Researcher: How does an antibody grip a surface where oily side chains lie among charged ones? That is the problem posed by this site on acylphosphatase from Deferribacter.

Target sequence: MYKRLHAVVFGKVQGVGYRAFIYDKALSLGLKGFVKNLPDGTVEIEAEGDEIYLFQLLDKAKKGTPLTNVTNVDFKIYDDLKGYTTFKIAY

Starting antibody Fv, numbered sequentially along each chain: VH: DVQLQESGPSLVKPSQTLSLTCSVTGDSITSDIWSWIRKFPGNRLEYMGYVYINGSAYYNPSLKSRISITRDTSKNQYYLDLNSVTTEDTATYYCANGELDYWGQGTLVTVSA VL: DIVLTQSPATLSVTPGNSVSLSCRASQSVYLYLHWYQQKSHESPRLLIKYALERASGIPSRFSGSGSGTDFTLSINSVETEDFGMYFCQQSLSNPGTFGGGTKLEIK

Computed backbone of the complex, before any changes:
Amino acid sequence: MYKRLHAVVFGKVQGVGYRAFIYDKALSLGLKGFVKNLPDGTVEIEAEGDEIYLFQLLDKAKKGTPLTNVTNVDFKIYDDLKGYTTFKIAY
Amino acid sequence: DVQLQESGPSLVKPSQTLSLTCSVTGDSITSDIWSWIRKFPGNRLEYMGYVYINGSAYYNPSLKSRISITRDTSKNQYYLDLNSVTTEDTATYYCANGELDYWGQGTLVTVSA
Amino acid sequence: DIVLTQSPATLSVTPGNSVSLSCRASQSVYLYLHWYQQKSHESPRLLIKYALERASGIPSRFSGSGSGTDFTLSINSVETEDFGMYFCQQSLSNPGTFGGGTKLEIK
Repeated sequence: MYKRLHAVVFGKVQGVGYRAFIYDKALSLGLKGFVKNLPDGTVEIEAEGDEIYLFQLLDKAKKGTPLTNVTNVDFKIYDDLKGYTTFKIAY
Repeated sequence: DVQLQESGPSLVKPSQTLSLTCSVTGDSITSDIWSWIRKFPGNRLEYMGYVYINGSAYYNPSLKSRISITRDTSKNQYYLDLNSVTTEDTATYYCANGELDYWGQGTLVTVSA
Repeated sequence: DIVLTQSPATLSVTPGNSVSLSCRASQSVYLYLHWYQQKSHESPRLLIKYALERASGIPSRFSGSGSGTDFTLSINSVETEDFGMYFCQQSLSNPGTFGGGTKLEIK
């Protein structure tokens, strides 16, 4: 099932290489969309692709790296697609 | 290729602390979440807790006052301490990674006077 | 805690026949449902991850289906090495919980 994931990641997740980590995992899973820092200190992820890989990306997002501290991830899955063709680090 | 190996006593007396070690090879202990699971007689599995990538731990609320999970990154090992055991803690204890796709062989711990 | 209910508790089958094992969650776990096999005196082995994806090295006779609350593990043409316990496990919320298991045994 081709779906859209929207997630907001809380914790020590900005300025620690987190967006580059998400970018790498999303590319390896063949997902399209973006990852960006939000002004409130959170990280926004939006990804489109096969639903099974969206949940795998979400698990990687919850796990993070040794430099990060992910405390919570809010997410929703949508049927409507925005039609991303690449995965980008957005600003 | 990740491998996990449990070690520790096979017999523990009631009211004592059960202490187990998991030795991890093939991956750095800082690159994953590491779990303890136990299987009771009668095939019931219980997720006991884990140590997170940053070294903090999560404990199953049913065990929270009795359980401690720690790690030693220099030895690439993590540990289970379960205090004040009773005969109801008799089980096979497994270490595993966070996604539960790598498991140790398991170690039977009997709690008996 | 999210409760996983597996049925049947025991399933007797002649090798070569196909079977389906059920796991029902007390609330939606999306695709965060995984299937494990445990033979006597062995550690659990991951069969199906995220409800649908076979783990590495798992024969194609094993398949998973479902999402949300109702999940099925299917074994086509059961082989003698398939007998043992099967557990489902959810990873959506802590504590991760396991179903009570289904024993697959020779008829």

Modeller: It has to cover the nonpolar patches while leaving the charges with partners or water. All structures and binding effects here are computed, not measured.

At the start, light-chain Y30, L31, Y32 and Y50 gather around target F55, and the latter two hydrogen-bond to target D59. Heavy-chain D32 forms a salt bridge with target K63. Each mutant is built on and compared with the baseline, the best design so far.

Researcher: What does light-chain L31I, in CDR-L1, do?

Modeller: It is expected to hurt badly. The leucine rests against target E51 and F55, whereas the mutant has no reliable docked position. Isoleucine branches closer to the backbone, so shape may matter here beyond oiliness.

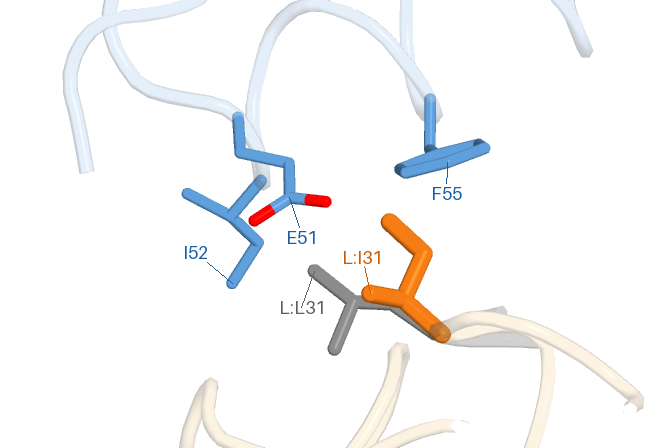
Light-chain L31I overlaid on the baseline pose near target E51, I52 and F55, with the old side chain gray, the new one orange and target residues blue. In every panel, a dashed line is a polar contact in that particular model; the text goes by what most predictions agree on, which may be fewer bonds.

Researcher: And heavy-chain I53M, in CDR-H2?

Modeller: This is expected to help, and it becomes the baseline. Methionine keeps isoleucine's contacts with target K63 and P66 and also reaches T65. Its flexible chain may follow that loop better, although hydrogen bonds from heavy-chain Y52 to the target K62 backbone and from heavy-chain N54 to target N69 disappear.

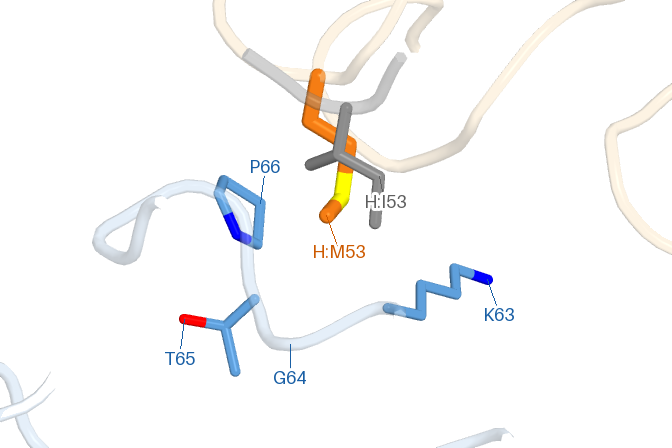
Heavy-chain I53M beside target K63, T65 and P66.

Researcher: What about heavy-chain S31I + light-chain L31A + light-chain Y50N?

Modeller: The combination is expected to hurt greatly. The serine only grazes target P66, but the leucine covers target E51, I52 and F55, and the tyrosine bonds to D59. Shrinking both could strip away packing, but with no dependable pose, no single mutation can be blamed.

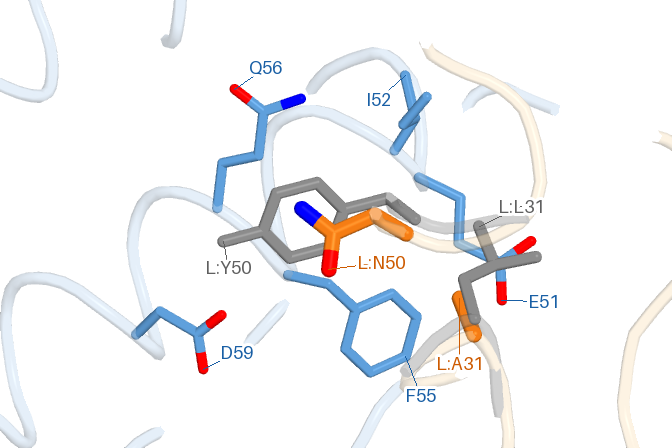
Light-chain Y50N and L31A overlaid on the baseline pose near target I52, F55 and D59.

Researcher: How does light-chain Y32L, in CDR-L1, fare?

Modeller: Expect it to hurt severely. The tyrosine lies against target F55 and D59, hydrogen-bonding to the F55 backbone and to D59. Leucine's side chain cannot make those bonds, which may be why the pose turns uncertain in this baseline.

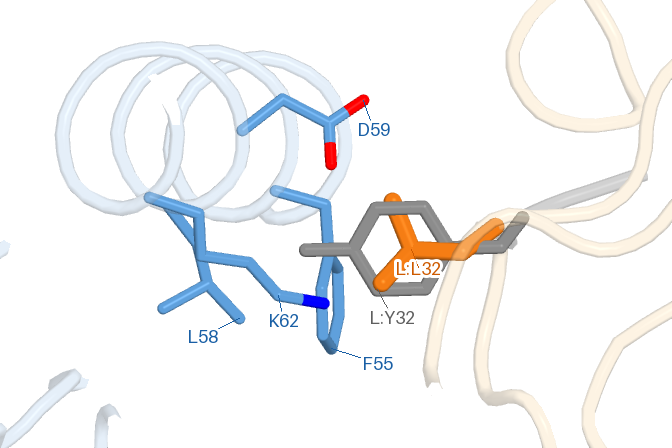
Light-chain Y32L beside target F55 and D59.

Researcher: Take heavy-chain D32N + light-chain L31I + light-chain L52K.

Modeller: They are expected to do great harm, and no convincing complex emerges. Asparagine lacks the charge that pairs with target K63, and lysine replaces a leucine brushing target I52. Light-chain L31I is damaging alone, so the other mutations cannot be judged.

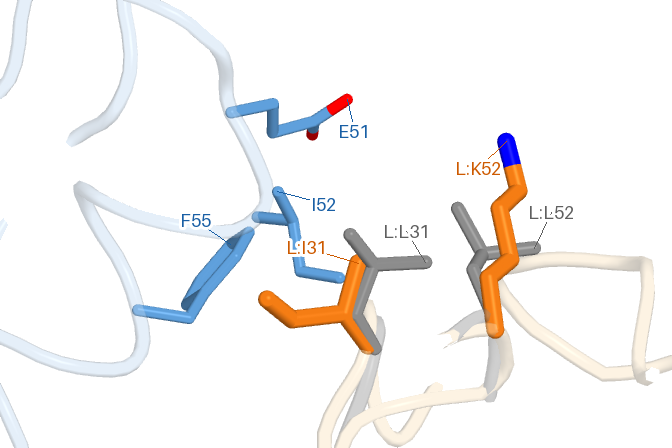
Light-chain L31I and L52K overlaid on the baseline pose near target E51, I52 and F55.

Researcher: And heavy-chain S31T + light-chain Y32F + light-chain Y50D?

Modeller: This set is expected to hurt heavily, leaving the docking unresolved. Threonine alters a marginal contact with target P66. Both tyrosine hydroxyls that bond to target D59 are removed, and aspartate could repel that acid, though the effects cannot be separated.

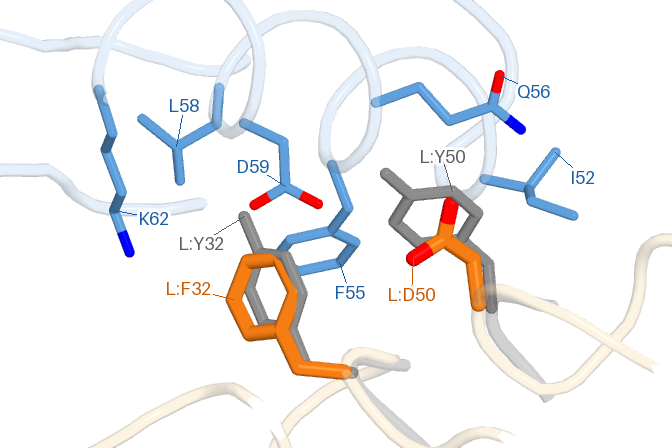
Light-chain Y32F and Y50D overlaid on the baseline pose near target F55, Q56 and D59.

Researcher: What of light-chain S93T, in CDR-L3?

Modeller: It is expected to make little difference, so the baseline stands. Neither residue holds a lasting contact with the target.

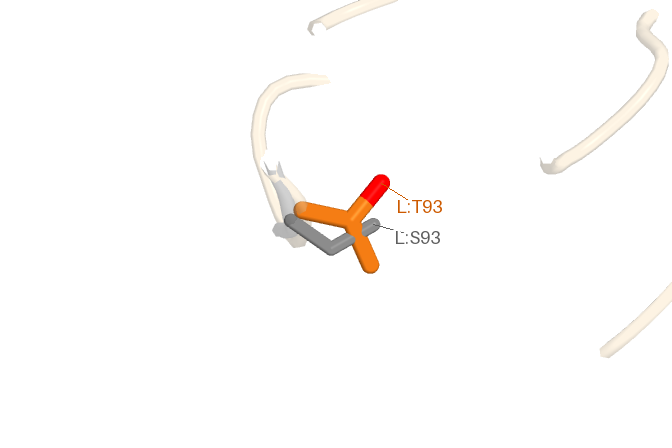
Light-chain S93T, with no target residue close enough to draw.

Researcher: What happens with heavy-chain Y52D, in CDR-H2?

Modeller: A large loss of binding is expected. The tyrosine hydrogen-bonds to the target K63 backbone, while the mutant finds no trustworthy pose. A charge may be costly to bury near backbone carbonyls.

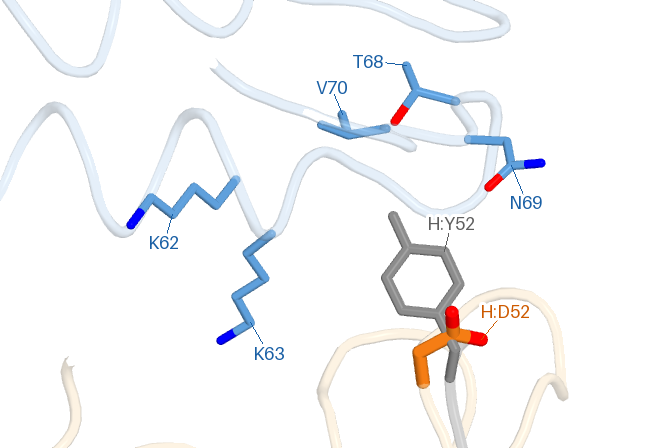
Heavy-chain Y52D beside target K62, K63, T68 and N69.

Researcher: Consider heavy-chain G98K + light-chain Y32L + light-chain E53Q.

Modeller: Together they are expected to help, and all three enter the baseline. Light-chain L32 keeps only the packing on target F55. In CDR-L2, light-chain Q53 retains the hydrogen bond to target Q56 and adds contact with I52. Heavy-chain position 98, in CDR-H3, has no steady contact before or after. Heavy-chain Y52 loses its bond to target K63, and heavy-chain E99 its salt bridge to target K60.

Since light-chain Y32L hurts alone, its effect depends on context. The more positive overall charge might suit target E51 and D59, but no mutation can take individual credit.

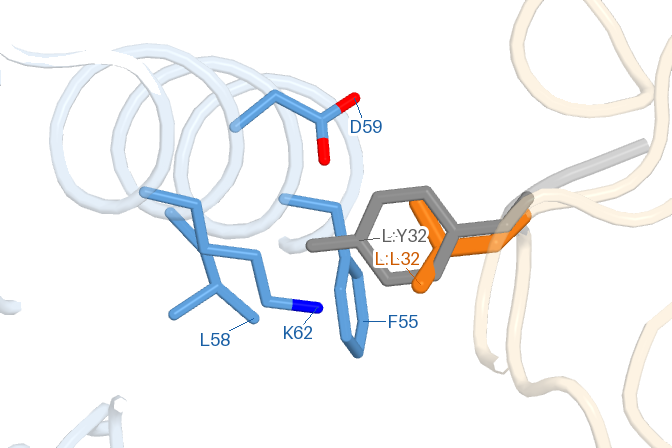
Light-chain Y32L beside target F55, L58, D59 and K62.

Researcher: And light-chain L32M?

Modeller: Predicted binding is about level, so leucine stays. Both side chains lean on target F55, suggesting that either provides enough nonpolar cover now.

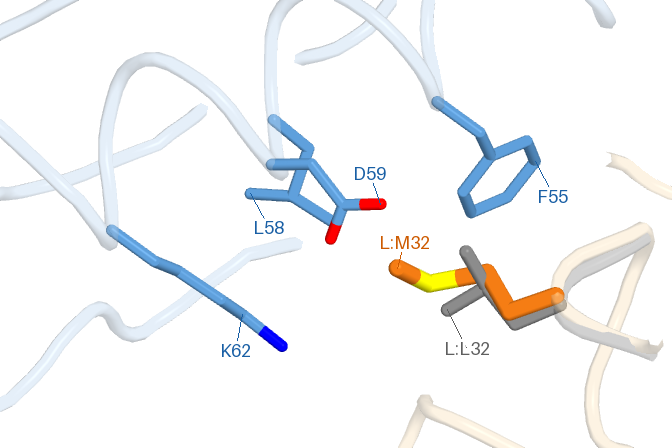
Light-chain L32M beside target F55 and D59.

Researcher: What does light-chain Q53Y do?

Modeller: It is expected to hurt sharply. Tyrosine still touches target I52 but loses the hydrogen bond to Q56. Light-chain L31 slips off target I52, and heavy-chain E99 comes near the like-charged target D59. A new backbone hydrogen bond between light-chain S91 and target K62 apparently cannot compensate.

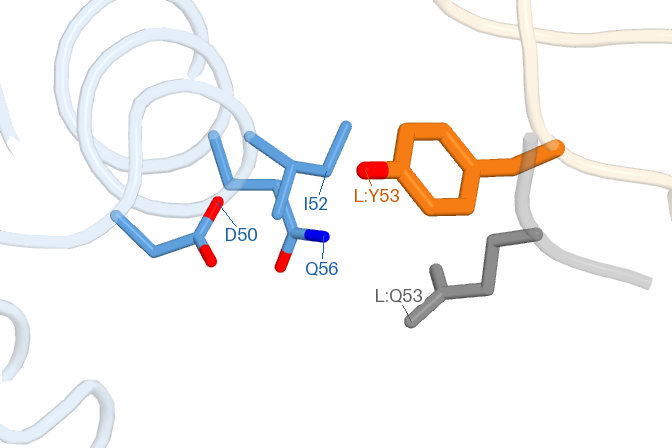
Light-chain Q53Y beside target D50, I52 and Q56.

Researcher: How about light-chain P95I, in CDR-L3?

Modeller: That mutation is expected to help and joins the baseline. Neither residue steadily touches the target, but heavy-chain Y52 gains hydrogen bonds to the target K63 backbone and T68, plus packing on N69. Replacing the rigid proline may act indirectly, by letting nearby loops settle differently.

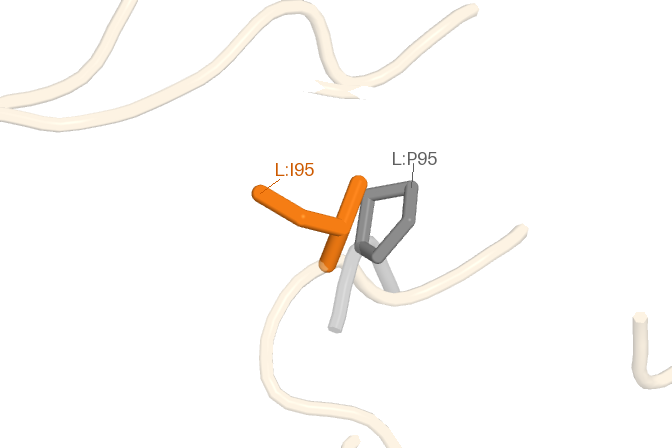
Light-chain P95I, with no target residue near enough to show.

Researcher: And heavy-chain I33A, in CDR-H1?

Modeller: It is expected to hurt. Isoleucine presses against target K63, which alanine scarcely reaches, and heavy-chain Y52 loses its bond to target T68. Heavy-chain N54 gains a hydrogen bond to target N69, and heavy-chain E99 a salt bridge to K63. The net loss suggests that covering the lysine's hydrocarbon stem matters.

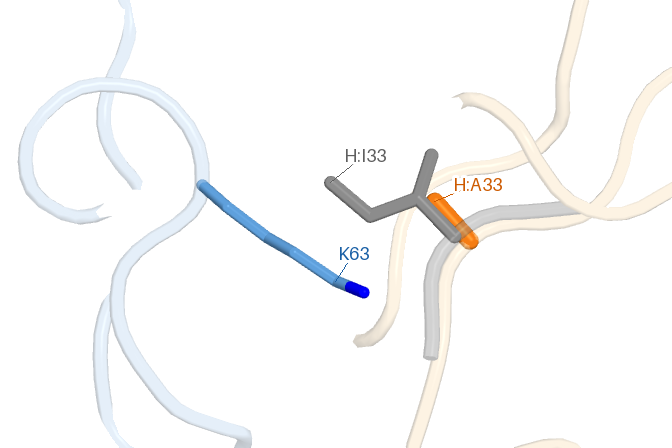
Heavy-chain I33A beside target K63.

Researcher: What about light-chain Y50G, in CDR-L2?

Modeller: Expected binding suffers greatly. The tyrosine spans target I52, F55, Q56 and D59 and hydrogen-bonds to D59. Glycine keeps none of this, and new packing of light-chain L52 on target I52 seems a poor substitute.

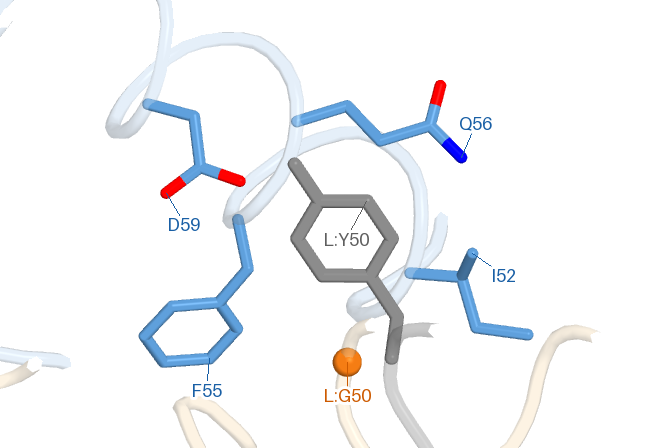
Light-chain Y50G beside target I52, F55, Q56 and D59.

Researcher: How does light-chain S93T fare in this baseline?

Modeller: Again no real change is expected, and it is not kept. The position still has no steady target contact, though light-chain L52 now meets target I52.

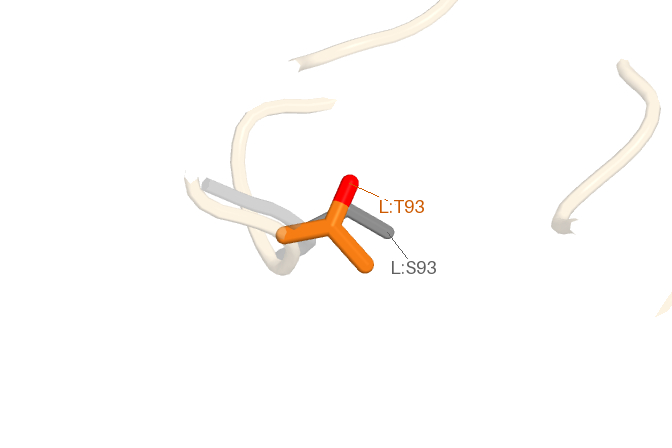
Light-chain S93T, with no target residue within drawing range.

Researcher: And light-chain Y50S?

Modeller: This is expected to hurt a great deal. Serine only skims target D59, and the ring's packing is gone, although light-chain N94 gains a hydrogen bond to the target T71 backbone. A hydroxyl seemingly needs the ring's reach and bulk here.

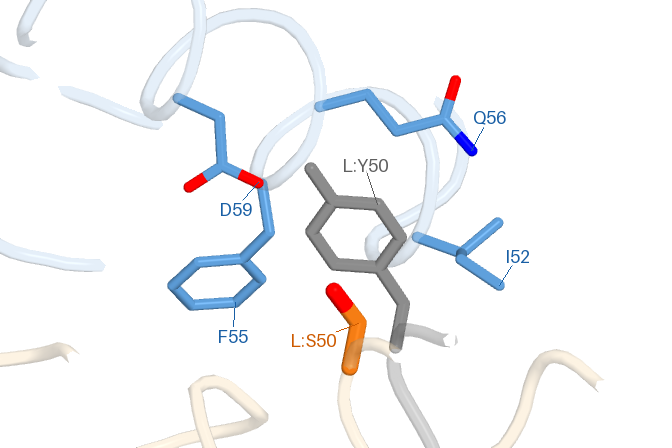
Light-chain Y50S beside target I52, F55, Q56 and D59.

Researcher: What does heavy-chain Y52S do?

Modeller: It is expected to be roughly neutral, so tyrosine remains. Serine gives up packing on target K63, T68 and N69, along with hydrogen bonds to T68 and the K63 and V70 backbones. Heavy-chain N54 gains a bond to target N69, but the contacts do not fully explain the tolerance. Aspartate's earlier penalty may reflect its charge or the different baseline.

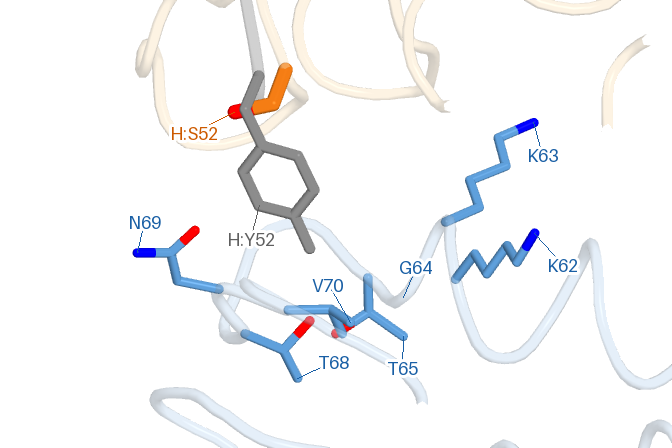
Heavy-chain Y52S beside target K63, T68, N69 and V70.

Researcher: Which design comes out best overall?

Modeller: The one carrying heavy-chain I53M + G98K and light-chain Y32L + E53Q + P95I. It is predicted to bind far better than the start, with a confidently modelled interface.

Final sequences: VH: DVQLQESGPSLVKPSQTLSLTCSVTGDSITSDIWSWIRKFPGNRLEYMGYVYMNGSAYYNPSLKSRISITRDTSKNQYYLDLNSVTTEDTATYYCANKELDYWGQGTLVTVSA VL: DIVLTQSPATLSVTPGNSVSLSCRASQSVYLLLHWYQQKSHESPRLLIKYALQRASGIPSRFSGSGSGTDFTLSINSVETEDFGMYFCQQSLSNIGTFGGGTKLEIK

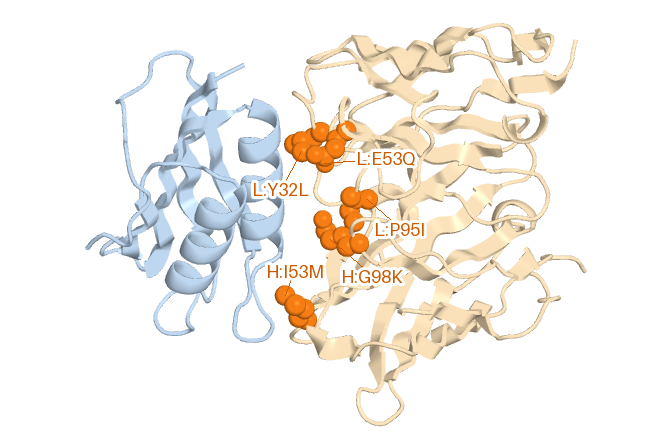
The whole final complex, with the target pale blue, the antibody pale orange and side chains that differ from the start as orange spheres.

Researcher: What does this target want from a binder?

Modeller: The predictions favor broad cover of the helix bearing target I52, F55 and D59. That means tyrosine at light-chain 50, leucine at 31, and a side chain at 53, such as glutamine, that bonds to target Q56. Leucine or methionine suits light-chain 32, but only with heavy-chain K98 and light-chain Q53 present among the mutants seen. Light-chain Y30 and L92 extend the cover to target F75.

Around target K63, they favor nonpolar bulk at heavy-chain 33 and methionine at 53, alongside the retained salt bridge from heavy-chain D32. Isoleucine at light-chain 95 appears to help indirectly. They disfavor small residues at light-chain 50 or heavy-chain 33, isoleucine at light-chain 31, tyrosine at light-chain 53 and aspartate at heavy-chain 52.